# A minibinder against cytochrome c from Xanthocytophaga

The starting design is a 70-residue minibinder that lays its second and third helices against a largely loop-built surface of cytochrome c from Xanthocytophaga. All structures here are predicted, and each effect comes from comparing computed interfaces rather than from measurement.

Target sequence: MKRLVLLLLSSCILFACHSTQDEKPIKQTSPQPAKQKAISPEAVMYKQGKKLFIKNCEACHSKTHEIIVGPGLKDVTKRQSREWIRRWIRNSWQMRTDGDEYGTKLFEEYNRLAMQSFPDLTDKDIDAILFYIEF

Starting design: SFLEKAKELYEKVKDDDDFRPFVIGYRMYMQLLEIYEKGKNGIPPEKVKIYLRNVKKYLERKLEEFKEAQ

Predicted structure:
């Protein structure tokens, strides 16, 4: 195959588009304040939460009051604290084994079907999921 | 059949993170099916049947989404 059509001349212009190399932006590290542009922290959190919810929760839970297999998650933060929810998502089995009263009642109410634990989800991940559910 | 198609996909994608929604749903479906067939957990069979239908509906949606993404 000929690679010459790489427009030896025009490729410089093509390479100017390559300045999108900024995509390897060293530094979204520190300063956030420069982005008054269009990207809000809430929009980022919503997208992350939606992705995580679909990936980990949607098969068994709805964002509404509807029951698929587990409880509908509408208003879930009015039923349990965020801290309790983070612990429950990461290790509900251990919480039930330790005798958590609410978790035990929830397990019995939903037919003793064990919820899978997600130990690798961080507080940030779970907060994003909750932000998506509440949106 | 639905179960044959779902099992075939599961065996192909069970370790693929892009298919995690389907994998989680399939595992739940198989757990419910075992409960239904063996009568475990004391759940009335008609209630388990409702849960099976709900999860099957979800899995059918995911199968369609994956086909359309080919």
């Amino acid at each position: 195959m000929k690679r010459l059509v790489l427009l030896l001349l025009s490729s410089c212009i093509l390479f100017a588009c390559h300045s999108t190399q900024d995509e390897k932006p060293i530094k979204q590290t520190s300063p956030q304040p420069a982005k008054q542009k269009a990207i809000s922290p809430e929009a980022v959190m919503y997208k992350q939460g939606k992705k995580l919810f679909i990936k980990n929760c949607e098969a068994c839970h709805s964002k509404t009051h509807e029951i698929i297999v587990g409880p509908g998650l509408k208003d879930v933060t009015k039923r349990q604290s965020r801290e309790w929810i983070r612990r429950w998502i990461r290790n509900s089995w251990q919480m039930r084994t330790d005798g958590d009263e609410y978790g035990t009642k929830l397990f019995e109410e939903y037919n003793r079907l064990a919820m899978q634990s997600f130990p690798d989800l961080t507080d940030k991940d779970i907060d994003a999921i909750l932000f998506y559910i509440e949106f | 059949s639905f179960l044959e198609k779902a099992k075939e996909l599961y065996e192909k994608v069970k370790d693929d993170d892009d298919f995690r929604p389907f994998v989680i749903g399939y595992r739940m479906y198989m757990q419910l099916l075992e409960i239904y067939e063996k009568g475990k957990n004391g759940i009335p069979p008609e209630k388990v049947k409702i849960y099976l239908r709900n999860v099957k509906k979800y899995l059918e949606r995911k199968l369609e989404e994956f086909k359309e993404a080919q």

At one end of the interface, binder D17, R20, P21 and I24 meet the target's helical I54, K55 and N56. In the middle, binder N54 lies against target I67 and I68, while binder Y58 and K62 engage target E58. At the other end, binder M28, L32, I43 and Y51 cover target V69, N111 and L113. Each candidate is made from, and compared with, the best design so far, called the working design.

## Helix 3 and the target loops

The first candidate, N54S, scores below the starting design. The binder's asparagine hydrogen-bonds to the backbone of target I67 and I68 and rests against I68, whereas serine, probably too short, makes no lasting contact. New contacts elsewhere, including one from binder Q31 to the backbone of target A114, do not compensate.

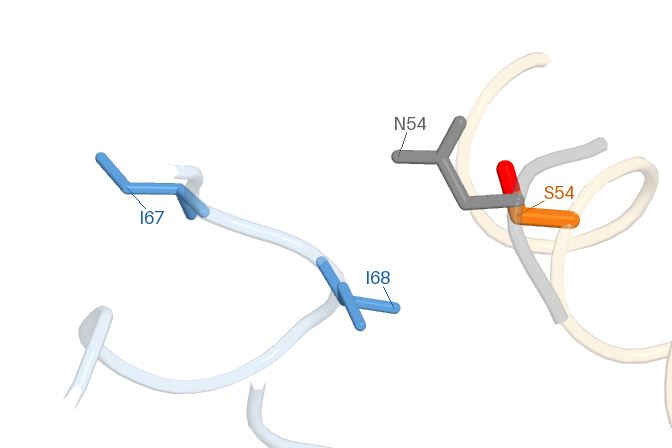
N54S near target I67 and I68, with the old side chain gray, the new one orange and target residues blue. These views use one predicted model apiece and draw its polar contacts as dashes; the text counts only contacts that most of the models share.

K47I+Y51E is predicted to destabilize the complex greatly. Binder K47 only grazes target N111, but Y51 lies against V69 and N111 and hydrogen-bonds to the latter. The candidate has no reliable placement, so the loss of the aromatic ring is a suspected cause only.

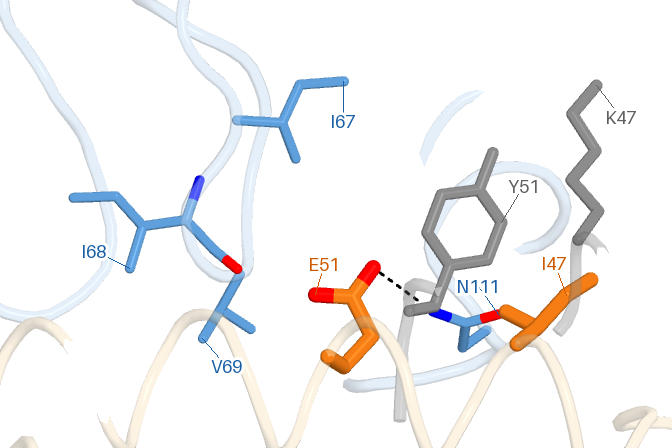
K47I+Y51E with target I67, I68, V69 and N111.

Y51Q+N54E also scores far below the starting design. It replaces both the tyrosine at target V69 and N111 and the asparagine at the I67–I68 backbone, and the prediction again settles on no dependable arrangement.

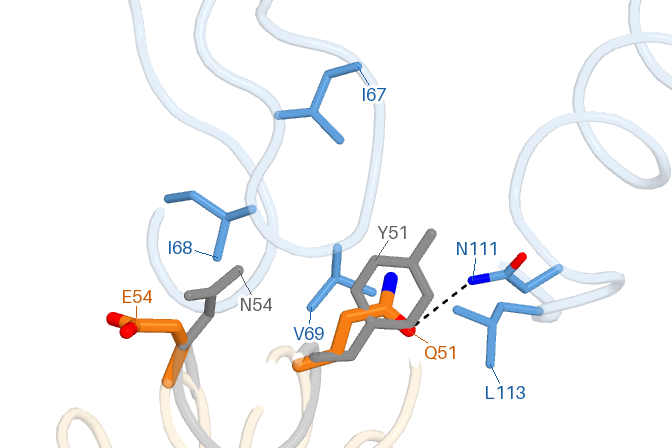
Y51Q+N54E with target I67, I68, V69, N111 and L113.

## Around target K55

P21A is computed to be favorable and becomes the working design. Proline touches target I54 and K55, alanine only K55. Binder R61 gains a salt bridge to target E58, while Y58 and K62 lose their polar contacts with it, and D17 no longer nestles against K55. The smaller residue may let the helix settle differently, although the contacts alone do not explain the gain.

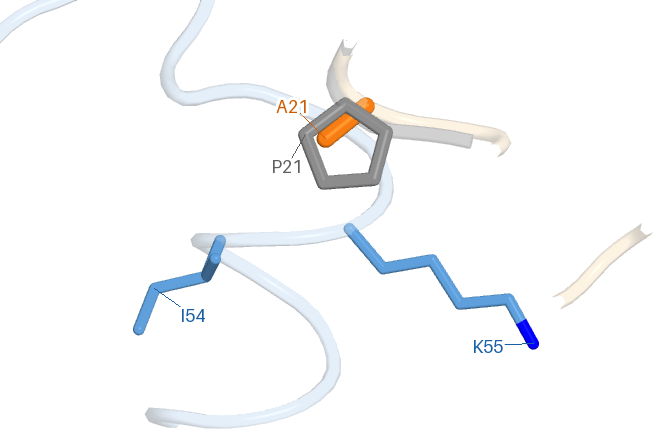
P21A beside target I54 and K55.

D17N+R20E is expected to hurt considerably. Binder residue 17 loses its salt bridge to target K55, and residue 20 still touches K55 but loses its hydrogen bond to N56. Binder Y58 and K62 recover their polar contacts with target E58, evidently without offsetting these changes.

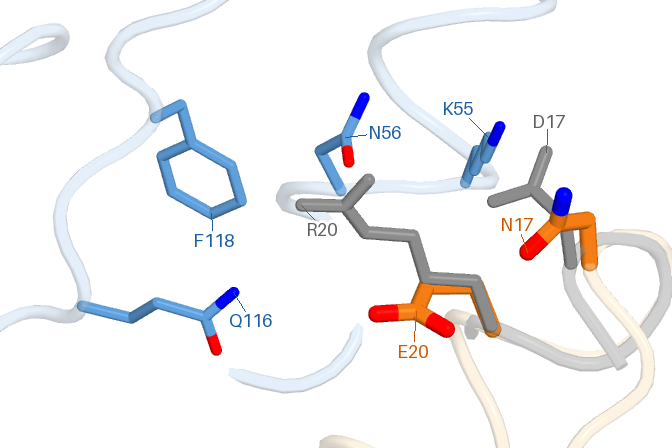
D17N+R20E with target K55, N56, Q116 and F118.

A21G+K47E scores above the working design, and both substitutions are carried forward. Where alanine leans on target K55, glycine forms a backbone-to-backbone hydrogen bond with it, plausibly because the chains can approach more closely. Binder E47 hydrogen-bonds to target N111, as K47 does in the preceding design, and K62 regains its salt bridge to target E58. Neither substitution can be credited alone.

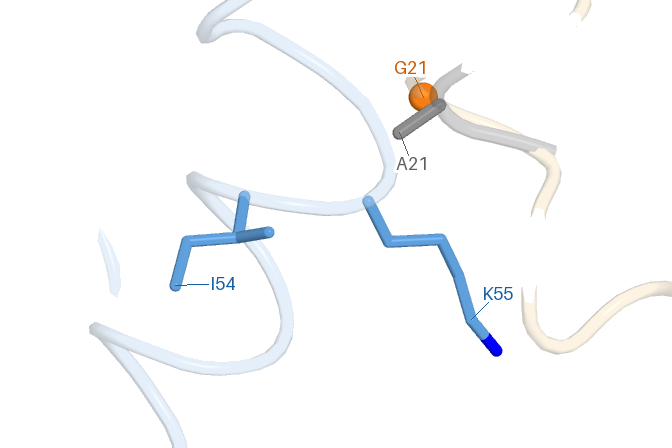
A21G beside target I54 and K55.

## The aromatic face of helix 3

Y58L is computed to be unfavorable. Leucine sits against target E58 and A59 just as tyrosine does, and binder I24 adds a contact with A59. Since the partners are retained, the difference may lie in the broader, flatter surface of the ring.

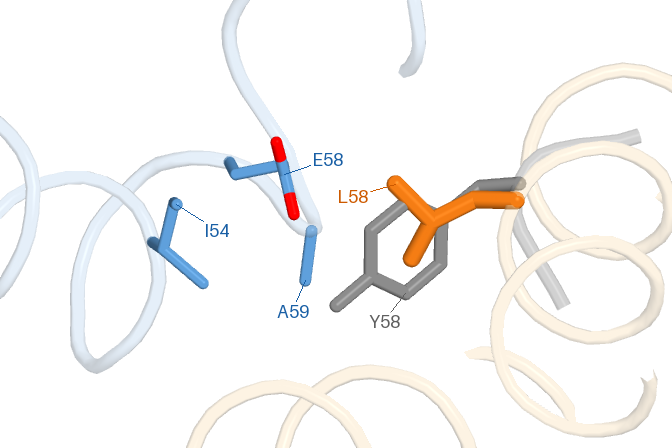
Y58L with target I54, E58 and A59.

A large destabilization is predicted for Y51T+N54F. Threonine still reaches target V69 but gives up the tyrosine's contact with L113 and hydrogen bond to N111. Phenylalanine touches target I68, yet its ring cannot reproduce the asparagine's backbone hydrogen bonds. Binder M28 and L32 pick up contacts with L113, but nonpolar packing appears a poor replacement.

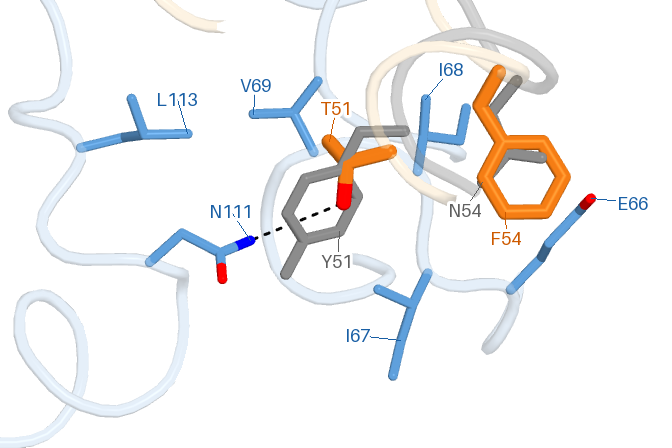
Y51T+N54F with target I67, I68, V69, N111 and L113.

## Helix 2 and the neighboring helix

R20K+L63I is predicted to stabilize the complex and becomes the working design. Arginine presses against target K55, bringing two positive charges together. Lysine avoids that encounter while keeping the hydrogen bond to N56. Binder residue 63 has no persistent target contact in either form, so reduced repulsion is the likelier explanation, though an indirect effect of isoleucine cannot be excluded.

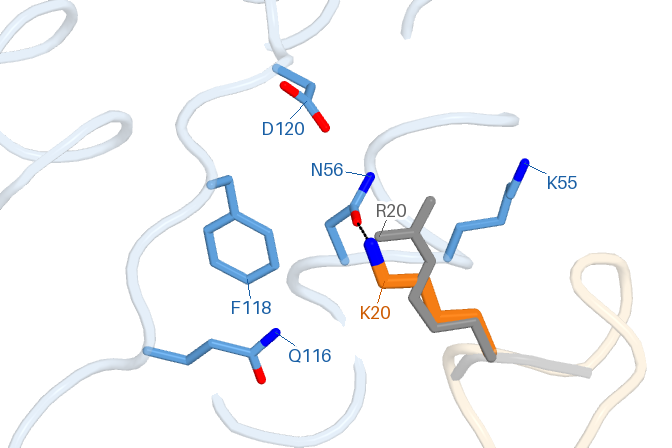
R20K with target K55, N56, Q116, F118 and D120.

G21L+L32A scores far below the working design and yields no trustworthy placement. Leucine may crowd the spot where binder G21 meets the backbone of target K55. Binder L32 only brushes target V69 and L113, but shortening it could also contribute.

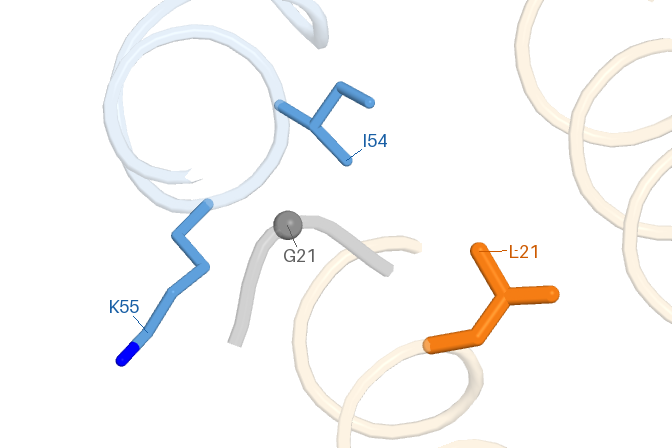
G21L laid onto the earlier design's pose, beside target I54 and K55.

Y58R is computed to be strongly unfavorable. The new side chain leaves target E58 and A59 for I68 and forms no salt bridge with the glutamate. Together with Y58L, this suggests that the position is better served by an aromatic surface than by an aliphatic or positive one.

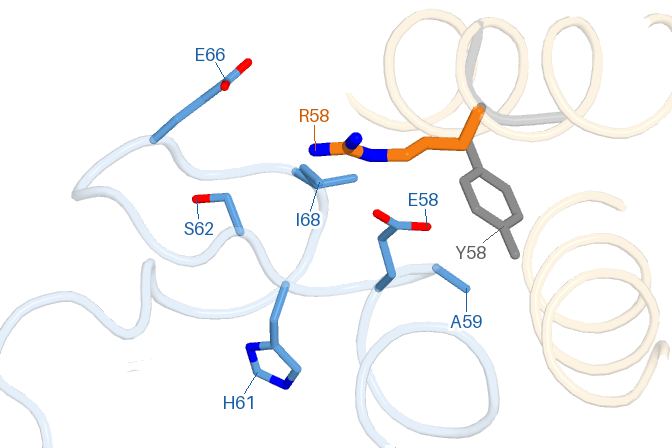
Y58R with the old binder laid onto the new pose, near target E58, A59 and I68.

## The rim of the interface

Q31R is expected to hurt substantially. Glutamine only skims target L113, whereas arginine lies against it, so the contacts do not account for the result. Repulsion from nearby target R112 is one possibility.

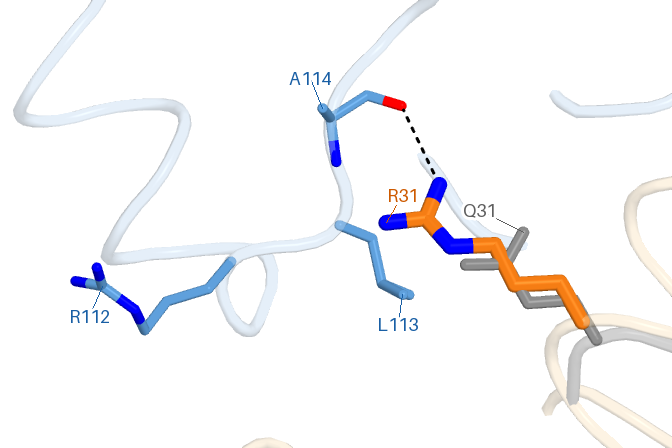
Q31R with target R112, L113 and A114.

I43Y+N54R falls far below the working design. Tyrosine exchanges the isoleucine's packing on target N111 and L113 for packing and backbone hydrogen bonds at N111 and R112. Arginine preserves the hydrogen bonds to target I67 and I68 and adds packing on I67, while binder K20 moves against target K55. The added contacts do not explain the loss, though the bulkier side chains may disturb the fit.

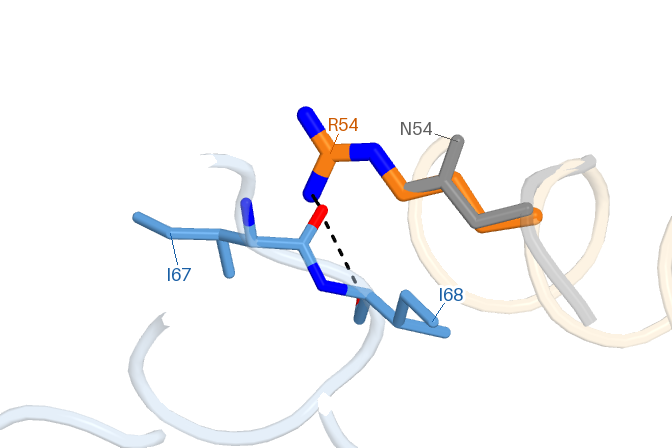
N54R beside target I67 and I68.

For D17E+K62N, the computed effect is again very unfavorable. Glutamate maintains the salt bridge to target K55, but asparagine abandons the one to E58. Binder Y51 also loses target L113, while K20 and I24 come to touch target K55 and Q116, respectively. The missing charge pair is a plausible cause, though the longer acid may also shift the binder.

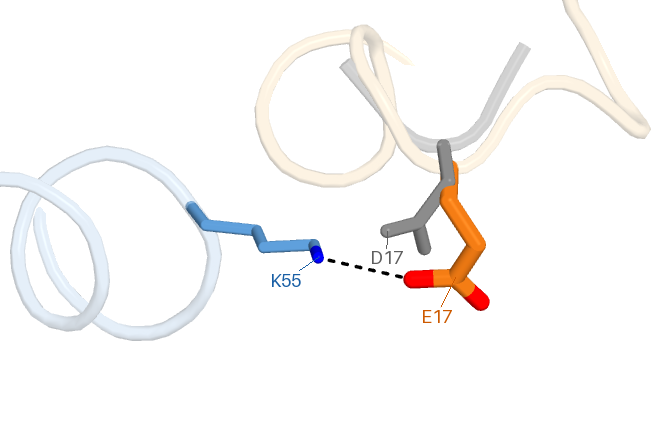
D17E beside target K55.

## Polar contacts and the binder loop

K20L+I43Y is predicted to be highly destabilizing. Leucine cannot supply the lysine's hydrogen bond to target N56, and tyrosine replaces the compact isoleucine at N111 and L113. With no dependable placement, the new contacts are unknown.

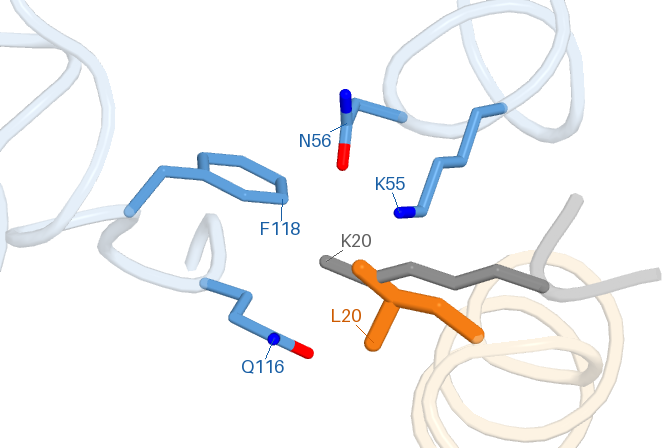
K20L with target K55, N56, Q116 and F118.

K20F+N54D likewise scores far lower, and its position on the target is uncertain. Both substitutions remove side-chain hydrogen-bond donors, one from target N56 and the other from the I67–I68 backbone. Aspartate matches asparagine in size but may be repelled by backbone carbonyl oxygens.

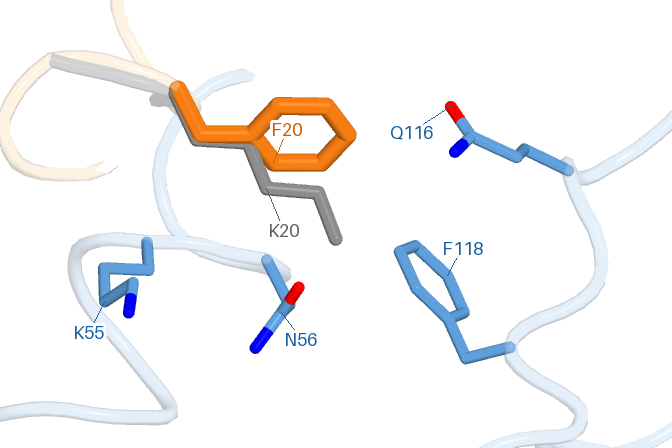
K20F laid onto the earlier design's pose, with target K55, N56, Q116 and F118.

I43P+K62F is expected to hurt greatly. Neither new residue holds on to the target, so the packing on N111 and L113 and the lysine's salt bridge to E58 disappear. Binder Y51 loses target L113 and its hydrogen bond to N111, and N54 loses its bond to I67. New contacts from binder K20, Q31 and I35 suggest a shifted, less suitable fit.

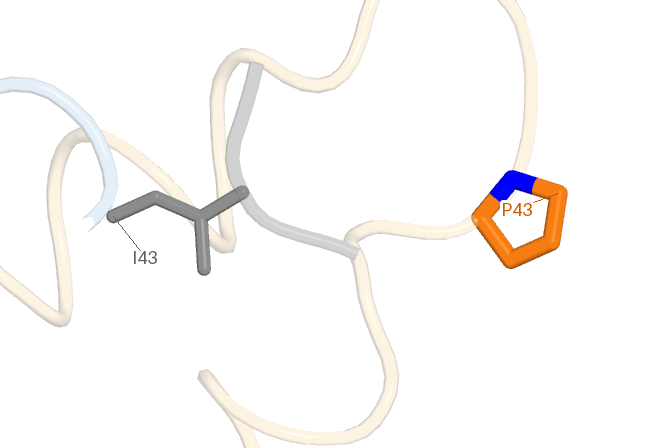
I43P with the old binder laid onto the new pose and no target residue close enough to draw.

## What the target wants from a binder

The best design carries R20K+P21G+K47E+L63I, with the glycine reached by way of alanine. It scores far above the starting design, and its interface is predicted with confidence.

Final design: SFLEKAKELYEKVKDDDDFKGFVIGYRMYMQLLEIYEKGKNGIPPEEVKIYLRNVKKYLERKIEEFKEAQ

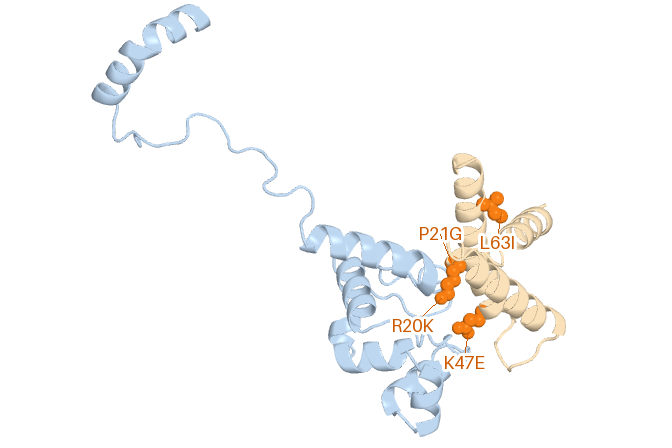
The whole final complex, with the target pale blue, the binder pale orange and side chains that differ from the start as orange spheres.

Around target K55 and N56, the predictions favor aspartate at binder position 17 for a salt bridge, lysine at 20 for a hydrogen bond, and glycine at 21 for close backbone approach. In the middle, they favor asparagine at binder position 54 against the I67–I68 backbone and tyrosine at 58 over target E58 and A59, with binder R61 and K62 pairing with that glutamate. At the far end, binder Y51 combines packing on target V69 and L113 with a hydrogen bond to N111, supported by nonpolar M28 and I43 and hydrogen-bonding E47.

Single substitutions argue against serine at binder position 54, leucine or arginine at 58, and arginine at 31. Paired substitutions argue, less conclusively, against bulk at 21, nonpolar or acidic residues at 20, and replacing I43, Y51 or K62. Overall, the predictions favor a close fit with well-placed polar groups over simply adding contacts.